# Shaping a helical minibinder against a GNAT family acetyltransferase

A phenylalanine on one of the target's helices lay at the heart of this site, offering an aromatic ring for a binder's nonpolar side chains to surround. The target was an acetyltransferase of the GNAT family from Cohaesibacter, and the binder was a 63-residue protein with three helices.

Target sequence: MTLKLRSIDHDDIEAATQCGVAAWLNAMSFTIETLNTHDILRLEQAFRFSFLYHMSGEAACHECLVIADLGGRIVGHCECDCSKGALKNLWVAPNWQGQGIASALLSDARDRLRQAGHDHMRLTALEGNRRALAFYEKEGLVEEERIMQFDPFLQRDLATIILQVPLTAQDQTRHTANAVMAE

Starting binder sequence: SSEVVEAIKELLRSFIDDFKNSDDDGSEDREELVEKLEKILELLEENPHSPEAWDMIEELLMQ

Folding the sequences together gives this model.
Amino acid sequence: MTLKLRSIDHDDIEAATQCGVAAWLNAMSFTIETLNTHDILRLEQAFRFSFLYHMSGEAACHECLVIADLGGRIVGHCECDCSKGALKNLWVAPNWQGQGIASALLSDARDRLRQAGHDHMRLTALEGNRRALAFYEKEGLVEEERIMQFDPFLQRDLATIILQVPLTAQDQTRHTANAVMAE
Amino acid sequence: SSEVVEAIKELLRSFIDDFKNSDDDGSEDREELVEKLEKILELLEENPHSPEAWDMIEELLMQ
């Protein structure tokens, strides 16, 4: 199967929503045991709303949303803000983690932010999300700051780490790796 | 694009209904959120390209 990074379209919305919900629940498992049915619906609607915003033609031109399509299956998605040099969201379905999908999405975001003229990419990760922190450390991101950040869905402050990485010539290694994968 | 904007308006109506029909307390934060959602819907009904509506939507999504 070939991994394809592409724009979202209307037919992707439900699958992308379920991917995001599953990834979110997995990422929050250190602090949330479960959500009731109503809160699951609220989370689904939040993802749907965000996807519709990106499809509306009214999204700010600096906002980018990329989906990861593996053989017709939506296995991840990534959102970045090219004006601020920030990666806003990176979600990979739990059943598809460990297969290079997050790395491919991250490399694509780094390329977009470098092309927009940024010398660093910044993102946030929850302090308790050990899997995400290990992934980002492996990808060369380093801690810049620790903050308490309000989470509007959970209505509470969460311990959050601001991470950053320089955007360098190493980002071009991704293009070589993608060419090999395309073979 | 007009189909996408209509879907957004339907979602906004659904969010508003859900918050108003909840048996939860009327916390100030929830009332403020409902007011914001109602304002967005009003602006989009008047003008689906309303800069104010889309700025408010972006602000909600940046949280």

Every structure and effect on binding described here was computed, and none was measured in an experiment.

That phenylalanine was the target's F49. In the starting design, the binder's I8, L11, L12 and F15 met it from the first helix, and I57 and L61 from the third. The target's L52 and Y53 extended this nonpolar patch, with polar and charged residues around its rim. Each mutant was made from the best design so far and compared with it.

## D to E at position 18, I to F at position 57

The first mutant combined D to E at position 18 with I to F at position 57, and was predicted to weaken binding greatly. The binder's D18 had made a hydrogen bond to the target's H38, while I57 had rested against the target's F49 and Y53. The mutant could not be placed reliably on the target, so its contacts were unknown. A rigid phenyl ring may have been too bulky beside those two aromatics, but this mutant could not separate the swaps. Neither was kept.

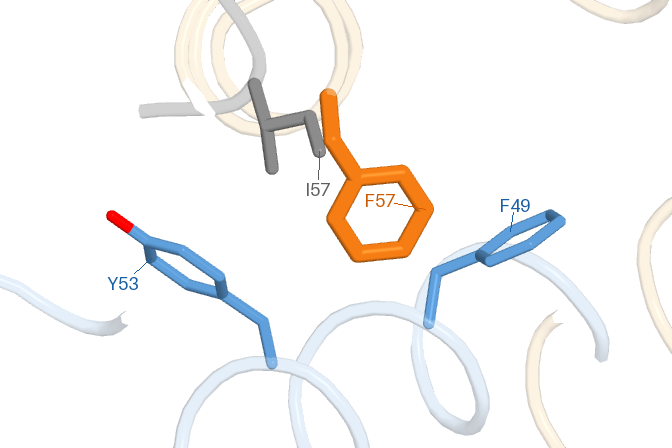
I to F at position 57 beside the target's F49 and Y53, with the old side chain in gray, the new one in orange and target residues in blue. Only one of the repeated predictions is pictured each time, with dashes for its possible hydrogen bonds; the text goes by what most predictions agree on, which may be fewer bonds.

## A to S at position 7, D to E at position 18

Pairing A to S at position 7 with D to E at position 18 left predicted binding about the same. Serine touched the target's L52 as alanine had. Glutamate, one carbon longer than aspartate, retained the hydrogen bond to the target's H38 and also lay against that residue. Its apparent tolerance here made the phenylalanine at 57 the likelier cause of the previous loss. The starting design stayed in place.

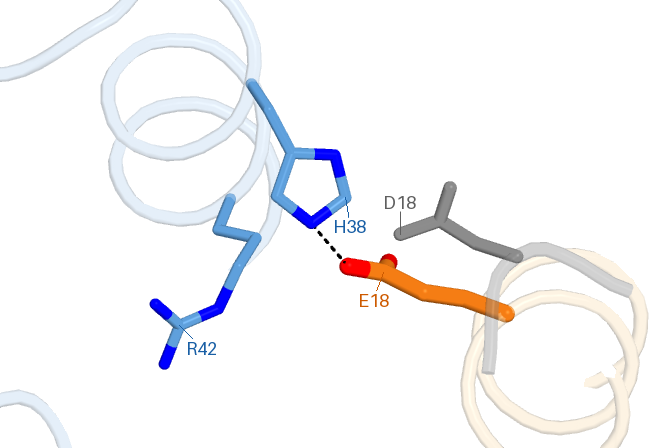
D to E at position 18, with the target's H38 and R42.

## F to Y at position 19, S to D at position 22

A mutant carrying F to Y at position 19 and S to D at position 22 was expected to be a stronger binder. Neither original residue had held a steady contact with the target. Now Y19, on the first helix, leaned against the target's R42, and D22, in the following loop, grazed it. The binder's unchanged D18 also gained a salt bridge to R42.

Arginine's flat, positively charged end suits both aromatic rings and carboxylates, so this cluster plausibly explained the gain, although neither swap could be credited alone. Both were carried forward.

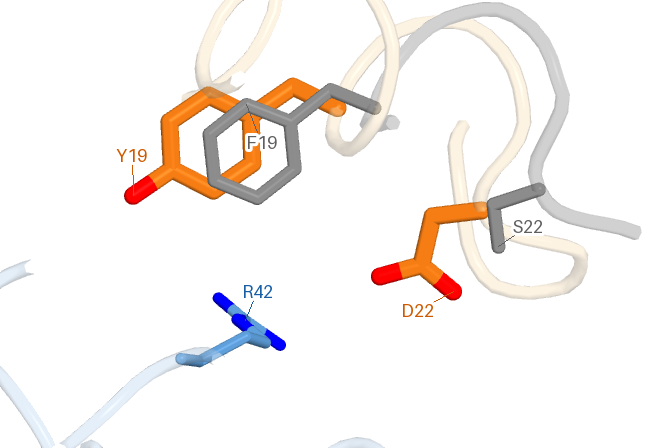
S to D at position 22 and F to Y at position 19, with the target's R42.

## S to N at position 14, P to F at position 48

Together, S to N at position 14 and P to F at position 48 were predicted to weaken binding sharply. The binder's S14 had only brushed the target's Q45, and its loop residue P48 had only brushed the target's E58. No dependable bound arrangement emerged for the mutant. Such light contacts did not explain so large a loss, though removing the proline may have changed the loop's shape. Both swaps were dropped.

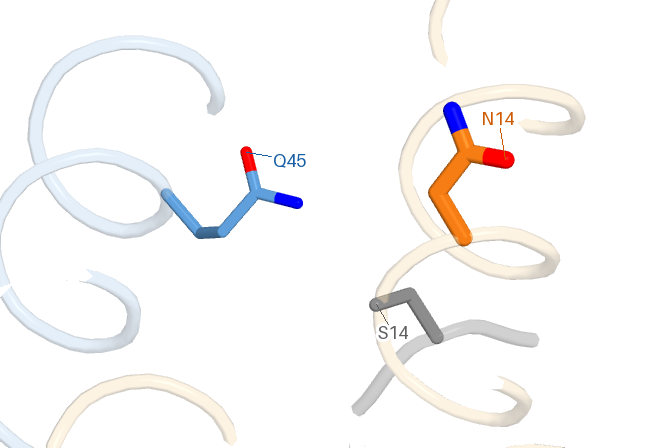
S to N at position 14, with the target's Q45.

## F to M at position 15, W to Y at position 54

With F to M at position 15 and W to Y at position 54, the design was expected to be a weaker binder. Methionine still reached the target's Q45 and F49. On the third helix, tryptophan had spanned the target's Y53, S56 and E58, whereas tyrosine reached only Y53 and E58. Either the smaller ring at 54 or the flexible chain at 15 could have loosened the fit, and neither was retained.

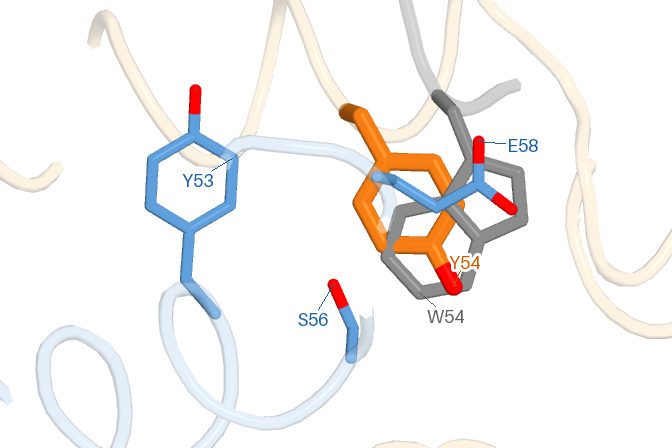
W to Y at position 54, with the target's Y53, S56 and E58.

## A to E at position 7

The single swap of A to E at position 7 was predicted to strengthen binding. Alanine had touched only the target's L52. Glutamate preserved that contact and extended to the target's H10, lying against it and forming a hydrogen bond. Its carbon stem could apparently cover the nonpolar edge while its carboxylate met the histidine, a reach that the shorter serine had lacked. This mutant became the best design so far.

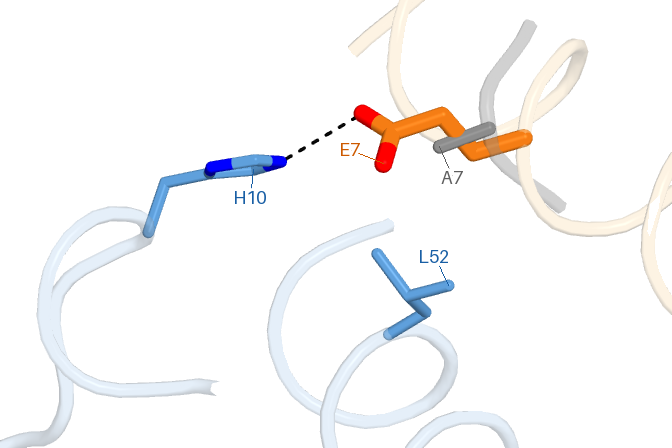
A to E at position 7, with the target's H10 and L52.

## W to F at position 54

Changing W to F at position 54 alone gave a large predicted weakening of binding. Phenylalanine stayed against the target's Y53 and E58 but no longer reached S56. Elsewhere, the binder's H49 stopped resting against the target's E58, and its L61 lost contact with the target's S50. The binder's own E58 gained contact and a hydrogen bond with the target's Y53, evidently without compensating. Tryptophan's broad double ring probably filled this spot better than a single ring could, and it was retained.

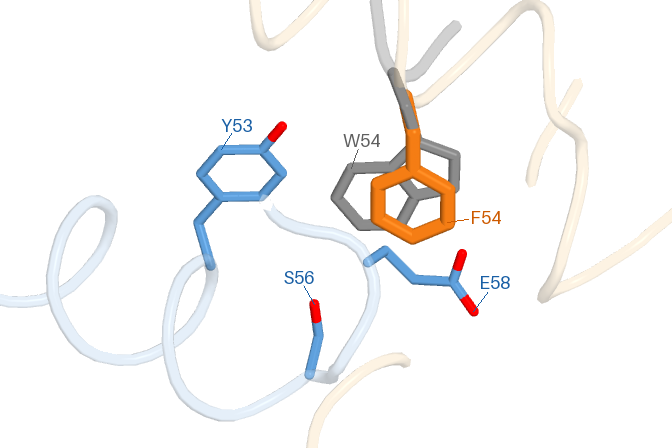
W to F at position 54, with the target's Y53, S56 and E58.

## P to K at position 51, W to F at position 54

Combining P to K at position 51 with W to F at position 54 also produced a mutant expected to be a weaker binder, though by a smaller margin. Neither proline nor lysine at 51 made steady contact with the target. This time F54 touched all three of tryptophan's partners, so losing the target's S56 could not be the whole explanation at this position.

Farther away, the binder's Y19 lost contact with the target's R42, and its R30 was no longer close to that like charge. The contacts did not explain the milder penalty, and both swaps were discarded.

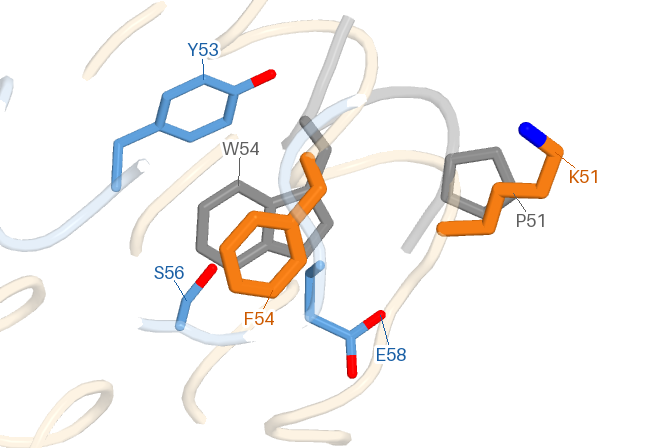
W to F at position 54 and P to K at position 51, with the target's Y53, S56 and E58.

## E to W at position 7

Swapping E to W at position 7 was predicted to make binding much weaker. Tryptophan still lay against the target's H10 and L52, but the hydrogen bond to H10 disappeared. Alanine had lacked that bond too, so the bulky ring may have imposed an additional cost by fitting awkwardly. Glutamate stayed.

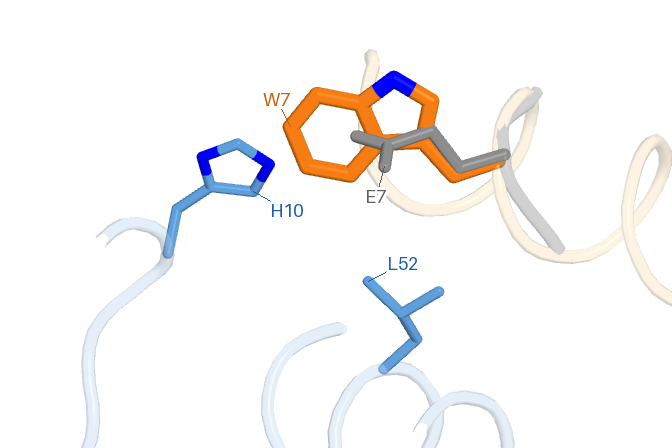
E to W at position 7, with the target's H10 and L52.

## L to F at position 11, D to P at position 29

The mutant with L to F at position 11 and D to P at position 29 was expected to be a far weaker binder. F11 touched the same target residues as leucine: Q45, R48, F49 and L52. On the second helix, P29 gave up aspartate's faint contacts with the target's F150 and Q155.

More tellingly, the binder's D18 lost its bonds to the target's H38 and R42, and Y19 lost R42 as well. A larger central side chain or a backbone constrained by proline might each have displaced this end of the binder. Neither swap was kept.

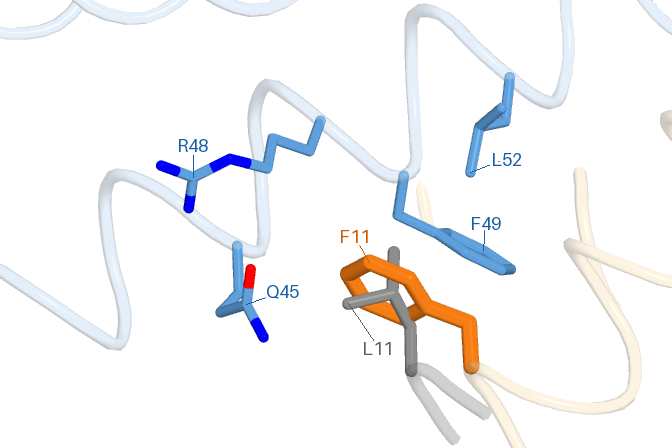
L to F at position 11, with the target's Q45, R48, F49 and L52.

## D to S at position 29, M to N at position 62

Making D to S at position 29 alongside M to N at position 62 was predicted to strengthen binding. Serine had no steady target contact, suggesting that aspartate's faint ones were dispensable. Near the end of the third helix, methionine had merely skimmed the target's E63, D81 and K88, whereas asparagine formed hydrogen bonds to E63 and K88.

An amide can both donate and accept hydrogen bonds, which suits neighboring acidic and basic residues. That was the more visible explanation, but the swaps were not tried separately. Both entered the best design so far.

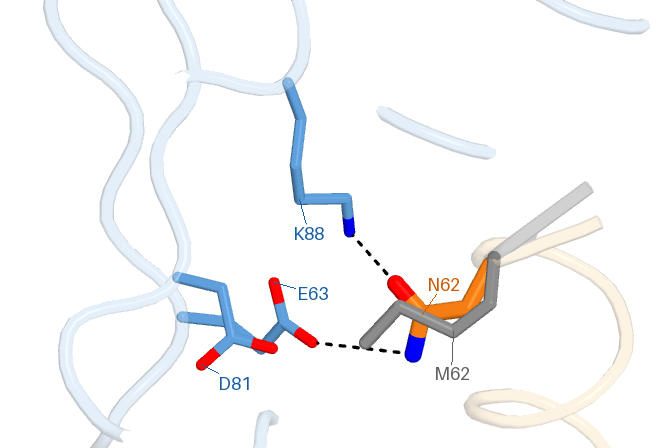
M to N at position 62, with the target's E63, D81 and K88.

## V to I at position 4, L to F at position 37

Predicted binding weakened with V to I at position 4 and L to F at position 37. Isoleucine kept valine's contacts with the target's L52, M55 and S56, and neither residue at 37 touched the target steadily. Yet the binder's L11 lost the target's L52, and its I57 lost the target's F49 and Y53. A larger residue on the second helix might have disturbed the other two helices indirectly. The pair was set aside.

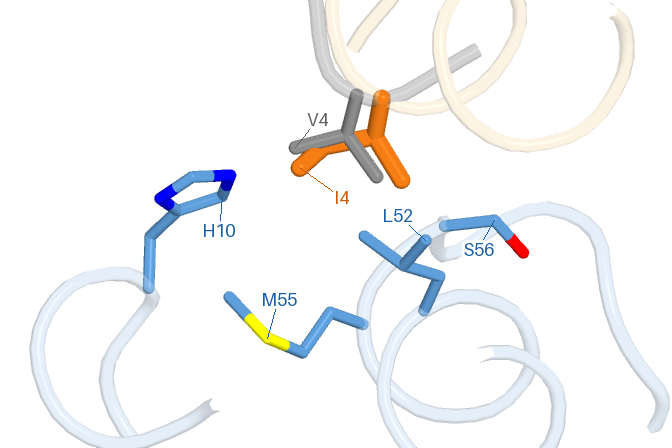
V to I at position 4, with the target's H10, L52, M55 and S56.

## E to P at position 7

Replacing E with P at position 7 yielded a design expected to be a much weaker binder. Glutamate had engaged the target's H10 and L52, but the mutant's position on the target was too uncertain to assign contacts. Proline lacks both the carboxylate and the backbone NH that helps hold a helix together, so it probably distorted the first helix as well as removing a bond. It was not adopted.

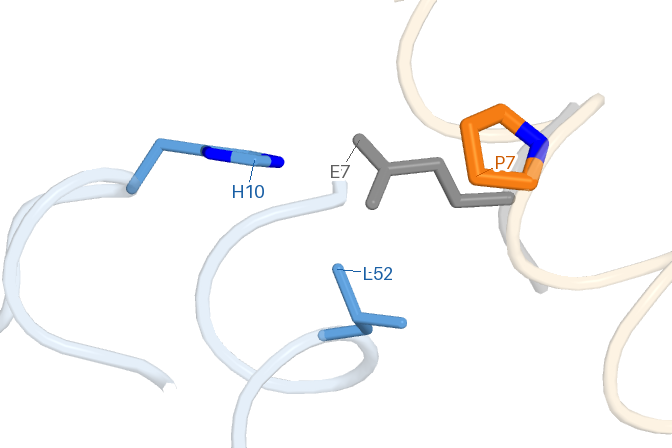
E to P at position 7, laid onto the earlier design's pose, with the target's H10 and L52.

## V to I at position 4

On its own, V to I at position 4 made essentially no difference to predicted binding. Both branched side chains met the target's L52, M55 and S56. The earlier loss with this swap therefore pointed to the phenylalanine at 37, alone or in combination. Valine remained.

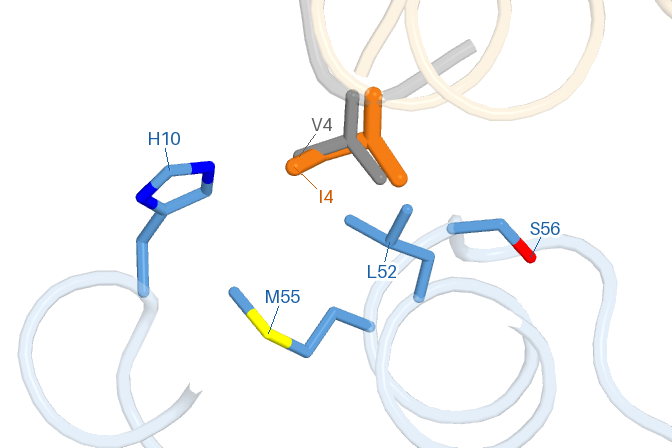
V to I at position 4, with the target's H10, L52, M55 and S56.

## E to I at position 31

The mutant with E to I at position 31 was expected to bind about as well as the best design so far. Neither side chain at this second-helix position held a steady target contact, which probably explained why removing a charge mattered so little. The swap was not carried forward.

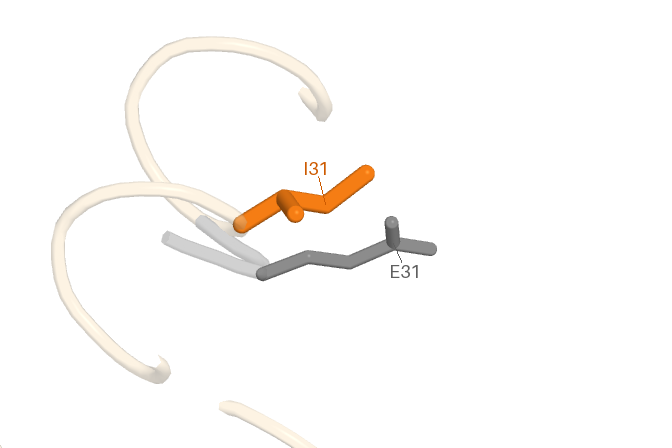
E to I at position 31, with no target residue close enough to be drawn.

## The final design

The best design overall carried A to E at position 7, F to Y at position 19, S to D at position 22, D to S at position 29 and M to N at position 62. It was expected to be a far stronger binder than the starting design, and its interface was modelled with confidence. In this model, the binder's D22 joined D18 in forming a salt bridge with the target's R42.

Final binder sequence: SSEVVEEIKELLRSFIDDYKNDDDDGSESREELVEKLEKILELLEENPHSPEAWDMIEELLNQ

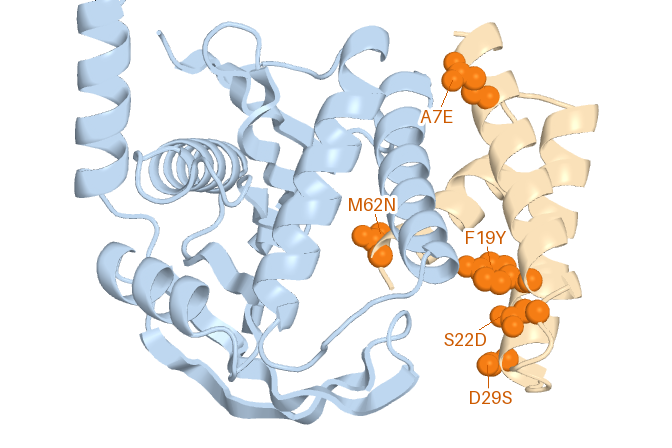
The whole final complex, with the target in pale blue, the binder in pale orange and the side chains that differ from the start as orange spheres.

## What this target wants from a binder

The predictions favored keeping the nonpolar center, where the binder's V4, I8, L11, L12, F15, I57 and L61 covered the target's F49, L52, Y53 and their neighbors. Position 54 did best with tryptophan, while position 4 accepted valine or isoleucine.

At the rim, they favored matched polar partners. Glutamate at binder position 7 suited the target's H10. Acidic residues at 18 and 22, with tyrosine at 19, suited its H38 and R42, and asparagine at 62 suited its E63 and K88. Of these, only the glutamate's benefit was isolated.

The predictions argued against single rings at binder position 54 and against tryptophan or proline at 7. With less certainty, because the swaps came in pairs, they also disfavored phenylalanine at 11, 37, 48 or 57, asparagine at 14, methionine at 15 and proline at 29.